# Nanobody mutations at the interface with an HPt domain protein

The target is an HPt domain-containing protein from Pedobacter.

Target sequence: MPQPNSYTAPEYEYIDLSYIETLSNGDLAFEKEIVEIFIDQILEDLHLLNTNFNEGNFNQLKQSAHYMLPSISILGLENKLKTELEALDTLDAPYKILKKHVHTITMVCQKARKEAISLVHTL

Starting nanobody, numbered sequentially rather than by an antibody scheme: EVQLVESGGGLVQPGGSLTLSCAASGFTFSDYLLAWYRQAPGKKRELVAYIFFQDYTYYMKSVKGRFTISRDNAKNSVYLQMNSLRAEDTAVYYCAAGPPGSRELYWGQGTLVTVSS

A model of the two together, with the target as the first chain:
């Protein structure tokens, strides 16, 4: 199927560009730079999150989830990950459920990263 | 009711320094993105720097290493320390704020910075 035509923005499954567009006020060089930062930063964020979960460092897990919030927010992932982030912020779930949430955060962010890589090539 | 009030603008020589302040009221400050924008005569308003939370920062390329954004949540204030000022930094500087993911920002009235010999 052809892409949407030039007067409609591409739709992504995971990322939402509305916030970055609000911040940029039309500055495409800024938008490209911020998306590039996300692509690199989210890998570091996910590594820390998974390491702390796997090592049983649950206070540090909460801190690492909180540290991810700027990256998640800048490309609009908050709404897809609200339940998971709340569970990690309160640590108010059984271990099995926290494991599922860490997995979901990881999968969503990895898919968002692939979309962001594709986006950078169009900027 | 959200209010943002900038201060600290003025005339400064090239190479000089200036600190801008923005006092905020009407919202819980700690969760908001806080930003400085500037608008030079005849140009579009452009993002200068932003800060999420305590230390997640971005700087536009031309100011990186010269400007520092910081926040004091206890005082509901955001600051822009501007060093090594150049004529090209002359602009009205605006404080802006919004919750993460918001499609709209709250804006201050601006403070003029003039860099001139």
């Amino acid at each position: 199927m052809p892409q949407p035509n030039s007067y409609t923005a591409p739709e992504y499954e995971y990322i939402d560009l509305s916030y970055i567009e609000t911040l940029s006020n039309g500055d495409l060089a800024f938008e490209k730079e911020i998306v590039e930062i996300f692509i690199d930063q989210i890998l570091e964020d996910l590594h820390l999150l998974n390491t702390n979960f796997n090592e049983g460092n649950f206070n540090q897990l909460k801190q690492s989830a909180h540290y991810m919030l700027p990256s998640i927010s800048i490309l609009g992932l908050e709404n897809k990950l609200k339940t998971e982030l709340e569970a990690l912020d309160t640590l108010d779930a059984p271990y099995k459920i926290l494991k599922k949430h860490v997995h979901t955060i990881t999968m969503v962010c990895q898919k968002a990263r692939k979309e962001a890589i594709s986006l950078v090539h169009t900027l | 009711e959200v209010q943002l009030v900038e201060s600290g603008g003025g005339l400064v020589q090239p190479g000089g320094s200036l600190t801008l302040s923005c006092a905020a009221s009407g919202f819980t400050f700690s969760d908001y993105l806080l930003a400085w924008y500037r608008q030079a005569p005849g140009k579009k308003r452009e993002l200068v720097a932003y800060i999420f939370f305590q230390d997640y920062t971005y700087y536009m390329k031309s100011v990186k290493g010269r400007f520092t954004i910081s926040r004091d949540n206890a005082k509901n204030s955001v600051y822009l320390q501007m060093n090594s000022l150049r004529a090209e930094d002359t602009a009205v500087y605006y404080c802006a704020a919004g919750p993460p993911g918001s499609r709209e920002l709250y804006w201050g009235q601006g403070t003029l910075v003039t860099v001139s010999s």

All structures and mutation effects described here are computed predictions, not measurements.

## 1. L105N

Binder Leu105, in CDR3, rests against target Thr22 and Leu23. Replacing it with asparagine is predicted to diminish binding sharply. No reliable pose emerges, possibly because a polar amide is a poor partner for these nonpolar groups. The starting design remains the incumbent.

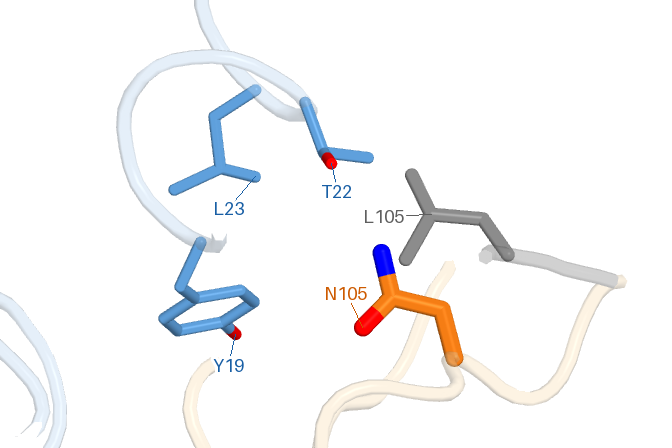
L105N near target Tyr19, Thr22 and Leu23, with the old side chain gray, the new one orange and target residues blue. Each close-up shows one of several predicted models, with close polar atoms joined by dashes; a bond that most other predictions lack is treated as absent in the text.

## 2. F53G/G101S/R103N

In CDR2, Phe53 covers target Leu69 and Pro70. In CDR3, Gly101 grazes target Tyr19 and Glu78, while Arg103 forms a salt bridge with target Asp16 and hydrogen bonds with Ser18 and Thr22. The predicted effect is strongly negative. The binder cannot be placed reliably; shortening two contacting side chains at once may be the cause, but no mutation is isolated.

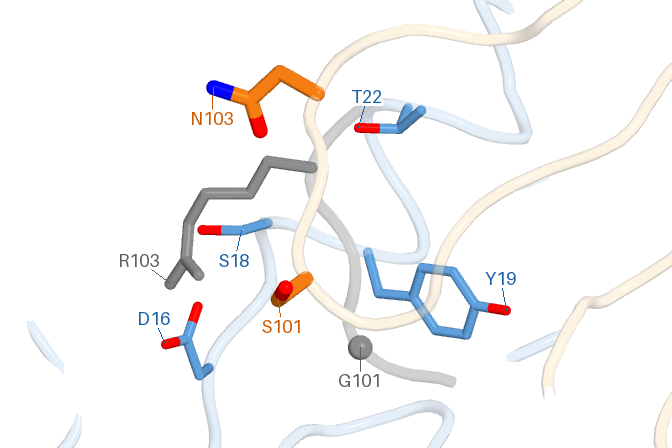
R103N and G101S with target Asp16, Ser18, Tyr19 and Thr22.

## 3. Y50W/Y58I/R103H

CDR2 residues Tyr50 and Tyr58 both contact target Phe30 and Ile34, and the latter also hydrogen-bonds to target Glu33. Binder Arg103 pairs with target Asp16. The variant performs on a par with the incumbent in silico and is not adopted.

Trp50 meets target Leu23 and Ile34, Ile58 extends to target Ile37, and His103 hydrogen-bonds to target Thr22. These contacts, with a new salt bridge from binder Lys64 to target Glu33, may offset those lost.

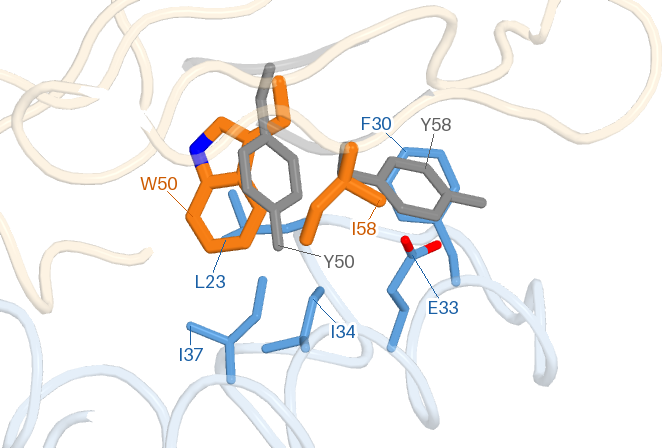
Y58I and Y50W with target Leu23, Phe30, Glu33, Ile34 and Ile37, the old binder superimposed on the new pose.

## 4. T57K

Thr57, in CDR2, has no consistent contact with the target. Lysine here is computed to be unfavorable. The resulting pose is uncertain, and the contacts offer no explanation.

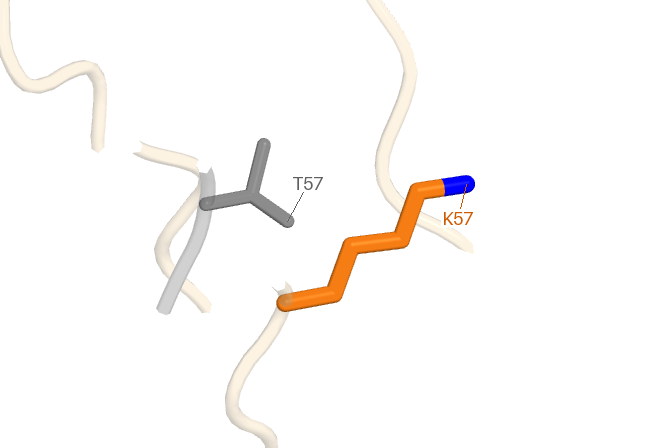
T57K, with no target residue close enough to show.

## 5. L105K

This trial places a positive charge where binder Leu105 meets target Thr22 and Leu23. The variant underperforms badly in silico and has no dependable pose. Together with L105N, this suggests that the site accommodates polar groups poorly, whether charged or neutral.

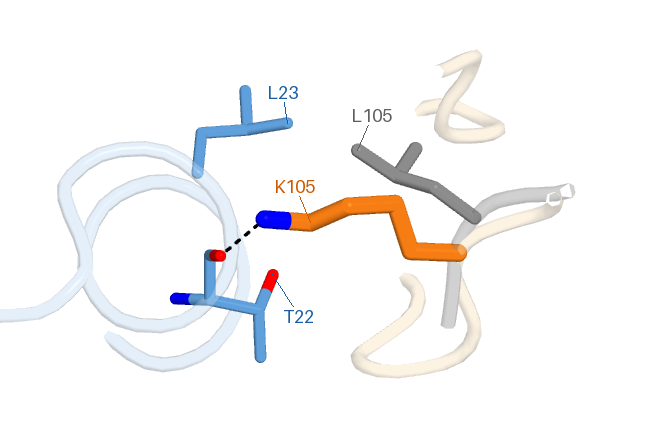
L105K beside target Thr22 and Leu23.

## 6. Y50V/Y58K/P100L

The two binder tyrosines over target Phe30 and Ile34 change along with CDR3 Pro100, which brushes target Tyr19, Ser73 and Glu78. The combination is predicted to diminish binding. Val50 keeps only target Phe30, Lys58 reaches only target Ile37, and Leu100 meets target Ser73. Thinner coverage of the hydrophobic patch is a plausible cause.

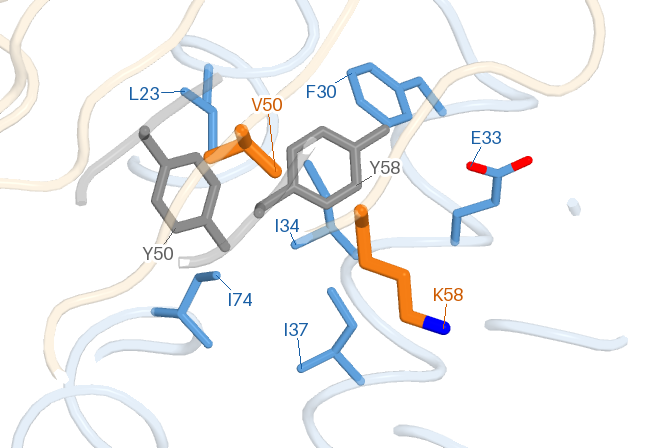
Y58K and Y50V with target Leu23, Phe30, Glu33, Ile34, Ile37 and Ile74.

## 7. Q54E

Gln54, a CDR2 residue without a stable target contact, becomes the similarly sized but negatively charged glutamate. The predicted effect is positive, and Q54E enters the incumbent. Glu54 also lacks a stable partner, although binder Phe52 gains contact with target Ser73. Any benefit appears indirect, and the contacts do not establish its origin.

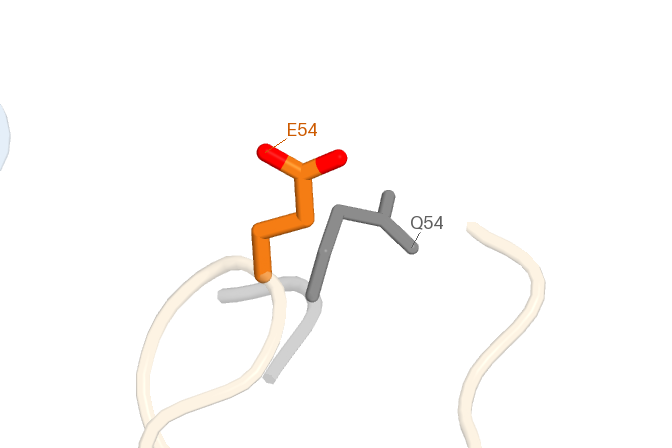
Q54E, with no target residue near enough to draw.

## 8. F52Y

Phe52, in CDR2, lies against target Tyr19, Pro70, Ser73 and Ile74. Adding a hydroxyl to its ring is computed to be unfavorable. Tyr52 hydrogen-bonds to target Ser73 but loses Tyr19 and Ile74, and binder Leu105 separates from target Leu23. In this background, the new bond apparently does not repay the lost packing.

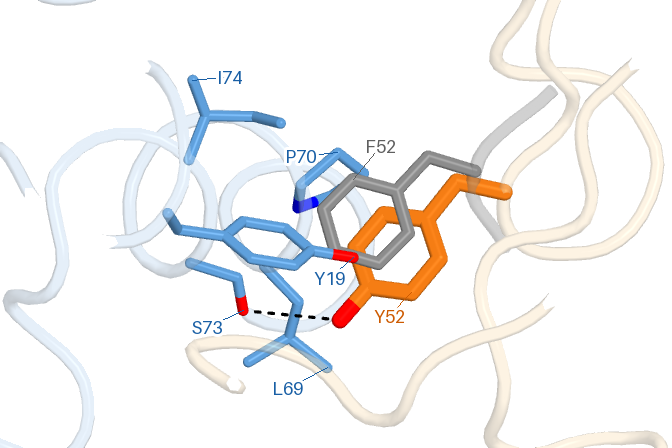
F52Y among target Tyr19, Leu69, Pro70, Ser73 and Ile74.

## 9. F52Y/P99L/G101S

The same tyrosine substitution accompanies mutations at CDR3 Pro99 and Gly101, both in marginal contact with target Tyr19. Predicted binding is essentially unchanged, so the incumbent stays. Here Tyr52 retains target Ile74, binder Pro100 settles against target Tyr19, and binder Tyr50 and Tyr56 add contacts. The CDR3 mutations may compensate for the tyrosine by adjusting the fit.

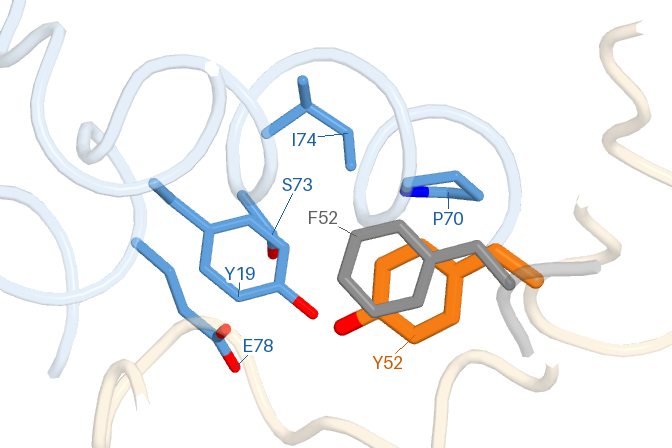
F52Y with target Tyr19, Pro70, Ser73, Ile74 and Glu78.

## 10. Y56L/R103Y/E104H

Tyr56, in CDR2, contacts target Pro70. In this incumbent, binder Arg103 leans on target Ser18 and makes a backbone hydrogen bond to target Thr22, which binder Glu104 only skims. The mutations are predicted to diminish binding greatly. No pose is trustworthy; losing the aromatic ring at position 56 may contribute, but its effect cannot be separated from the others.

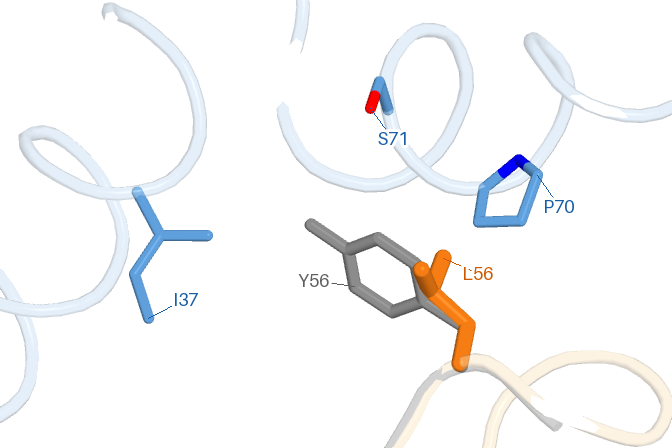
Y56L with target Ile37, Pro70 and Ser71, the variant superimposed on the earlier pose.

## 11. F53M/P100S/G101F

Binder Phe53 sits on target Leu69 and Pro70, while binder Pro100 and Gly101 lie at the fringe of target Tyr19 and Glu78. This variant underperforms in silico. Met53 keeps both partners and adds target His66, and Phe101 meets target Glu78, but binder Leu105 loses target Leu23. A bulky ring beside a carboxylate may be costly, though the contacts give no clear answer.

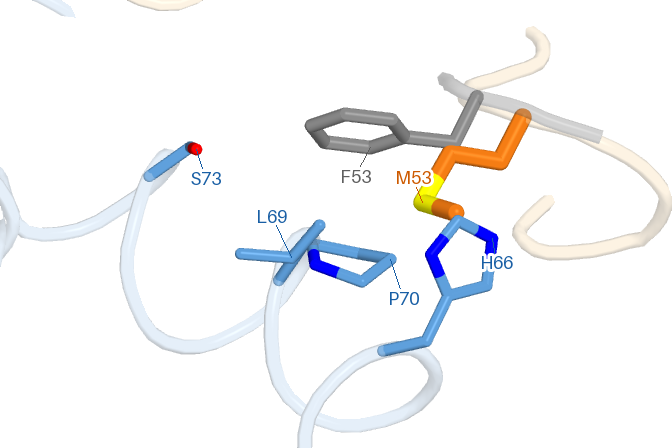
F53M with target His66, Leu69, Pro70 and Ser73.

## 12. T28A/F52Y/R103N

Thr28, in CDR1, has no regular target partner. Binder Phe52 spans target Tyr19, Pro70, Ser73 and Ile74, and binder Arg103 contacts target Ser18 and Thr22. The predicted effect is negative. Tyr52 keeps only target Pro70, Asn103 makes only glancing contacts, and binder Leu33 loses target Tyr19. These losses seem to outweigh new contacts with target His66 and Ser71.

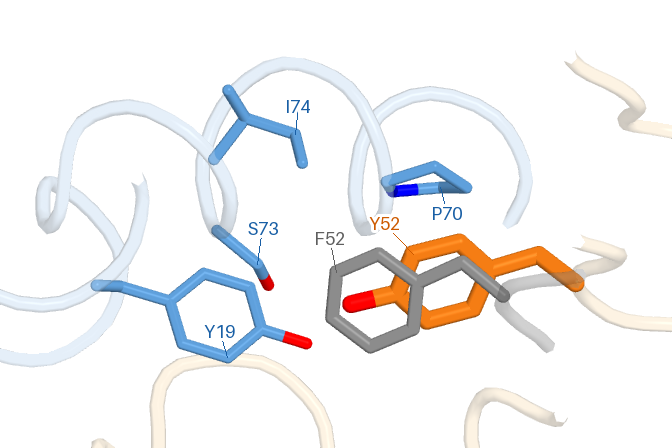
F52Y beside target Tyr19, Pro70, Ser73 and Ile74.

## 13. L33H

Leu33, in CDR1, nestles against target Tyr19 and Leu23. Histidine in its place is computed to be highly unfavorable. The complex has no well-defined pose, probably because a polar, flat imidazole suits this hydrophobic site poorly.

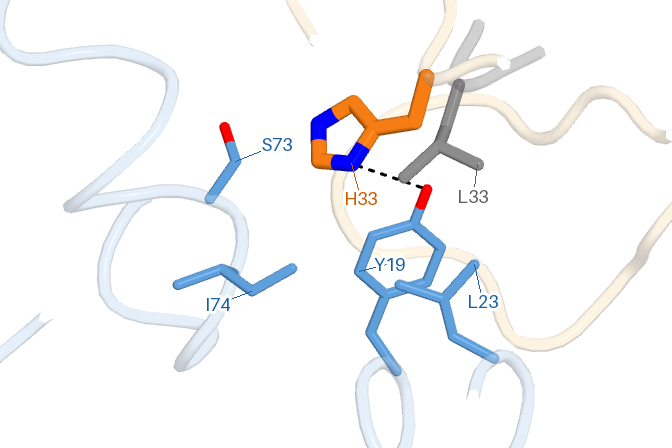
L33H with target Tyr19, Leu23, Ser73 and Ile74.

## 14. L33S/G101K/S102A

Binder Leu33, over target Tyr19 and Leu23, now changes with two CDR3 residues: the peripheral Gly101, and Ser102, whose backbone hydrogen-bonds to target Thr22. The variant underperforms by a wide margin in silico and cannot be positioned with confidence. As with L33H, lost hydrophobic packing is a likely factor, although the other mutations may contribute.

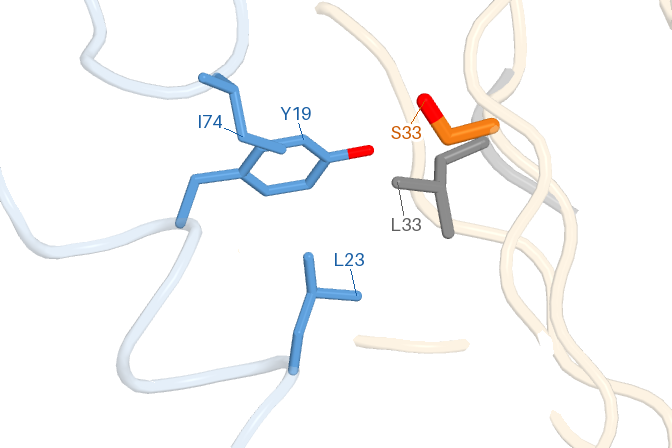
L33S with target Tyr19, Leu23 and Ile74, the variant overlaid on the earlier pose.

## 15. F52Y/Y58G/R103N

Binder Phe52, on the target patch around Pro70, and binder Arg103, by target Ser18 and Thr22, change again. So does binder Tyr58, which contacts target Phe30, Glu33 and Ile34. The set is predicted to boost binding, and all three mutations join Q54E in the incumbent.

Tyr52 touches only target Pro70, Gly58 scarcely reaches the target, and Asn103 hydrogen-bonds to target Thr22. Framework Leu47 gains target Leu23 and Ser24, while binder Leu105 loses its packing. Trial 12 shares F52Y/R103N, so the contrast points toward Y58G, although T28A also differs. Removing the large ring may let the binder settle differently.

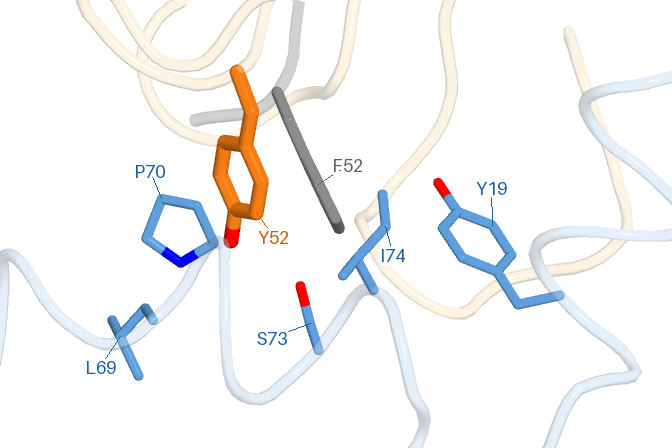
F52Y with target Tyr19, Leu69, Pro70, Ser73 and Ile74.

## 16. F53L/P99L/N103D

Binder Phe53 now covers target His66, Leu69 and Pro70. In CDR3, Pro99 grazes target Tyr19 and Asn103 bonds to target Thr22. The predicted effect is neutral, and the incumbent is kept. Leu53 retains only target Pro70 and Asp103 has no lasting contact, but binder Pro100 closes onto target Tyr19 and Ser73, perhaps balancing the losses.

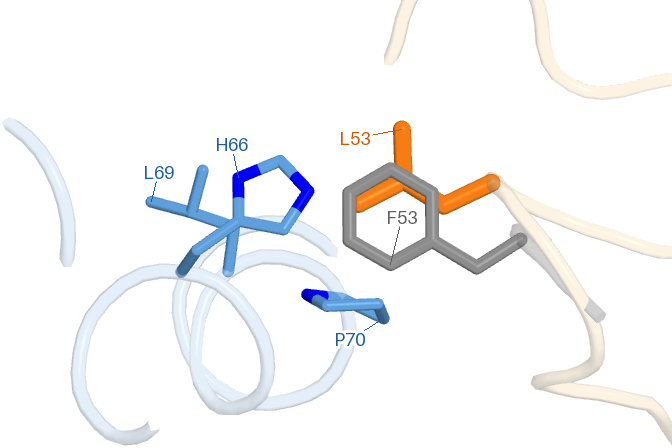
F53L beside target His66, Leu69 and Pro70.

## 17. T28A/F53G/D55N

This trial removes the binder's Phe53 ring from target His66, Leu69 and Pro70 and alters binder Thr28 and Asp55, neither of which has a consistent target contact. The variant outperforms the incumbent in silico and replaces it.

Gly53 only brushes target Pro70, but Asn55 hydrogen-bonds to target Gln41 and Tyr67. Binder Glu54 also meets target Tyr67, and binder Tyr52 regains target Ile74. Glycine may allow CDR2 to reshape, while asparagine, unlike aspartate, can donate hydrogen bonds through its side chain. The individual contributions are unresolved.

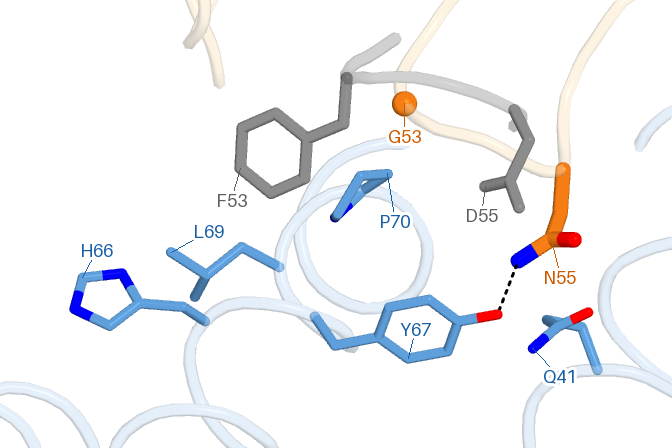
F53G and D55N with target Gln41, His66, Tyr67, Leu69 and Pro70.

## 18. Y52T/Y56H/N103L

Binder Tyr52 contacts target Pro70 and Ile74 and hydrogen-bonds to Ser73. Binder Tyr56 now lies among target Ile34, Ile37, Phe38, Pro70 and Ile74 and hydrogen-bonds to Ser71. The backbone of binder Asn103 bonds to target Thr22. Replacing all three is computed to be strongly unfavorable. No credible pose remains, plausibly because smaller polar residues cannot fill the space left by the two tyrosines.

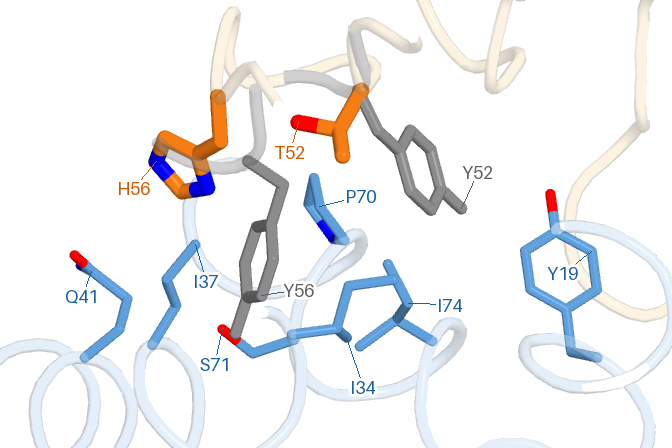
Y56H and Y52T with target Tyr19, Ile34, Ile37, Gln41, Pro70, Ser71 and Ile74, the variant overlaid on the earlier pose.

## Final design

The best design is that of trial 17, which carries T28A/F52Y/F53G/Q54E/D55N/Y58G/R103N. It far outperforms the starting nanobody in silico, and its interface is predicted with confidence.

Final sequence: EVQLVESGGGLVQPGGSLTLSCAASGFAFSDYLLAWYRQAPGKKRELVAYIYGENYTGYMKSVKGRFTISRDNAKNSVYLQMNSLRAEDTAVYYCAAGPPGSNELYWGQGTLVTVSS

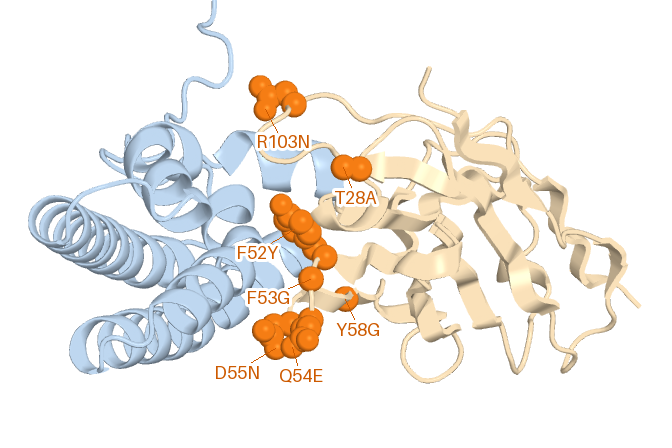
The final complex, with the target pale blue, the binder pale orange and side chains that differ from the start as orange spheres.

## What the predictions favor for this target

The predictions favor a binder that covers a largely hydrophobic, helical surface with nonpolar and aromatic side chains. Binder Leu33 covers target Tyr19 and Leu23, and binder Leu105 sits by target Thr22. Binder Tyr37, Leu47, Tyr50 and Met60 together cover target Leu23, Phe30 and Ile34. At the edge, framework Lys44 and Arg45 hydrogen-bond to target Asn25, and framework Lys64 pairs with target Glu33. No trial tests the framework positions.

In CDR2, the favored arrangement combines packing with hydrogen bonding. Tyr56 makes the broadest contact and bonds to target Ser71, Tyr52 bonds to target Ser73, and Asn55 engages target Gln41 and Tyr67. Glutamate is favored over glutamine at binder position 54, for no evident structural reason. Glycines at 53 and 58 and tyrosine at 52 appear in improved designs only alongside other mutations, and F52Y alone is unfavorable in the background tested. CDR3 contributes mainly backbone hydrogen bonds, from Gly98, Gly101 and Asn103 to target Tyr19, Glu78 and Thr22, so arginine at 103 is not essential.

The predictions argue most clearly against polar replacements for binder Leu33 and Leu105. They also disfavor lysine at binder position 57 and both combinations that replace Tyr56. Elsewhere, mutations are best judged in context, since a smaller side chain can accompany better predicted binding when other residues gain contacts.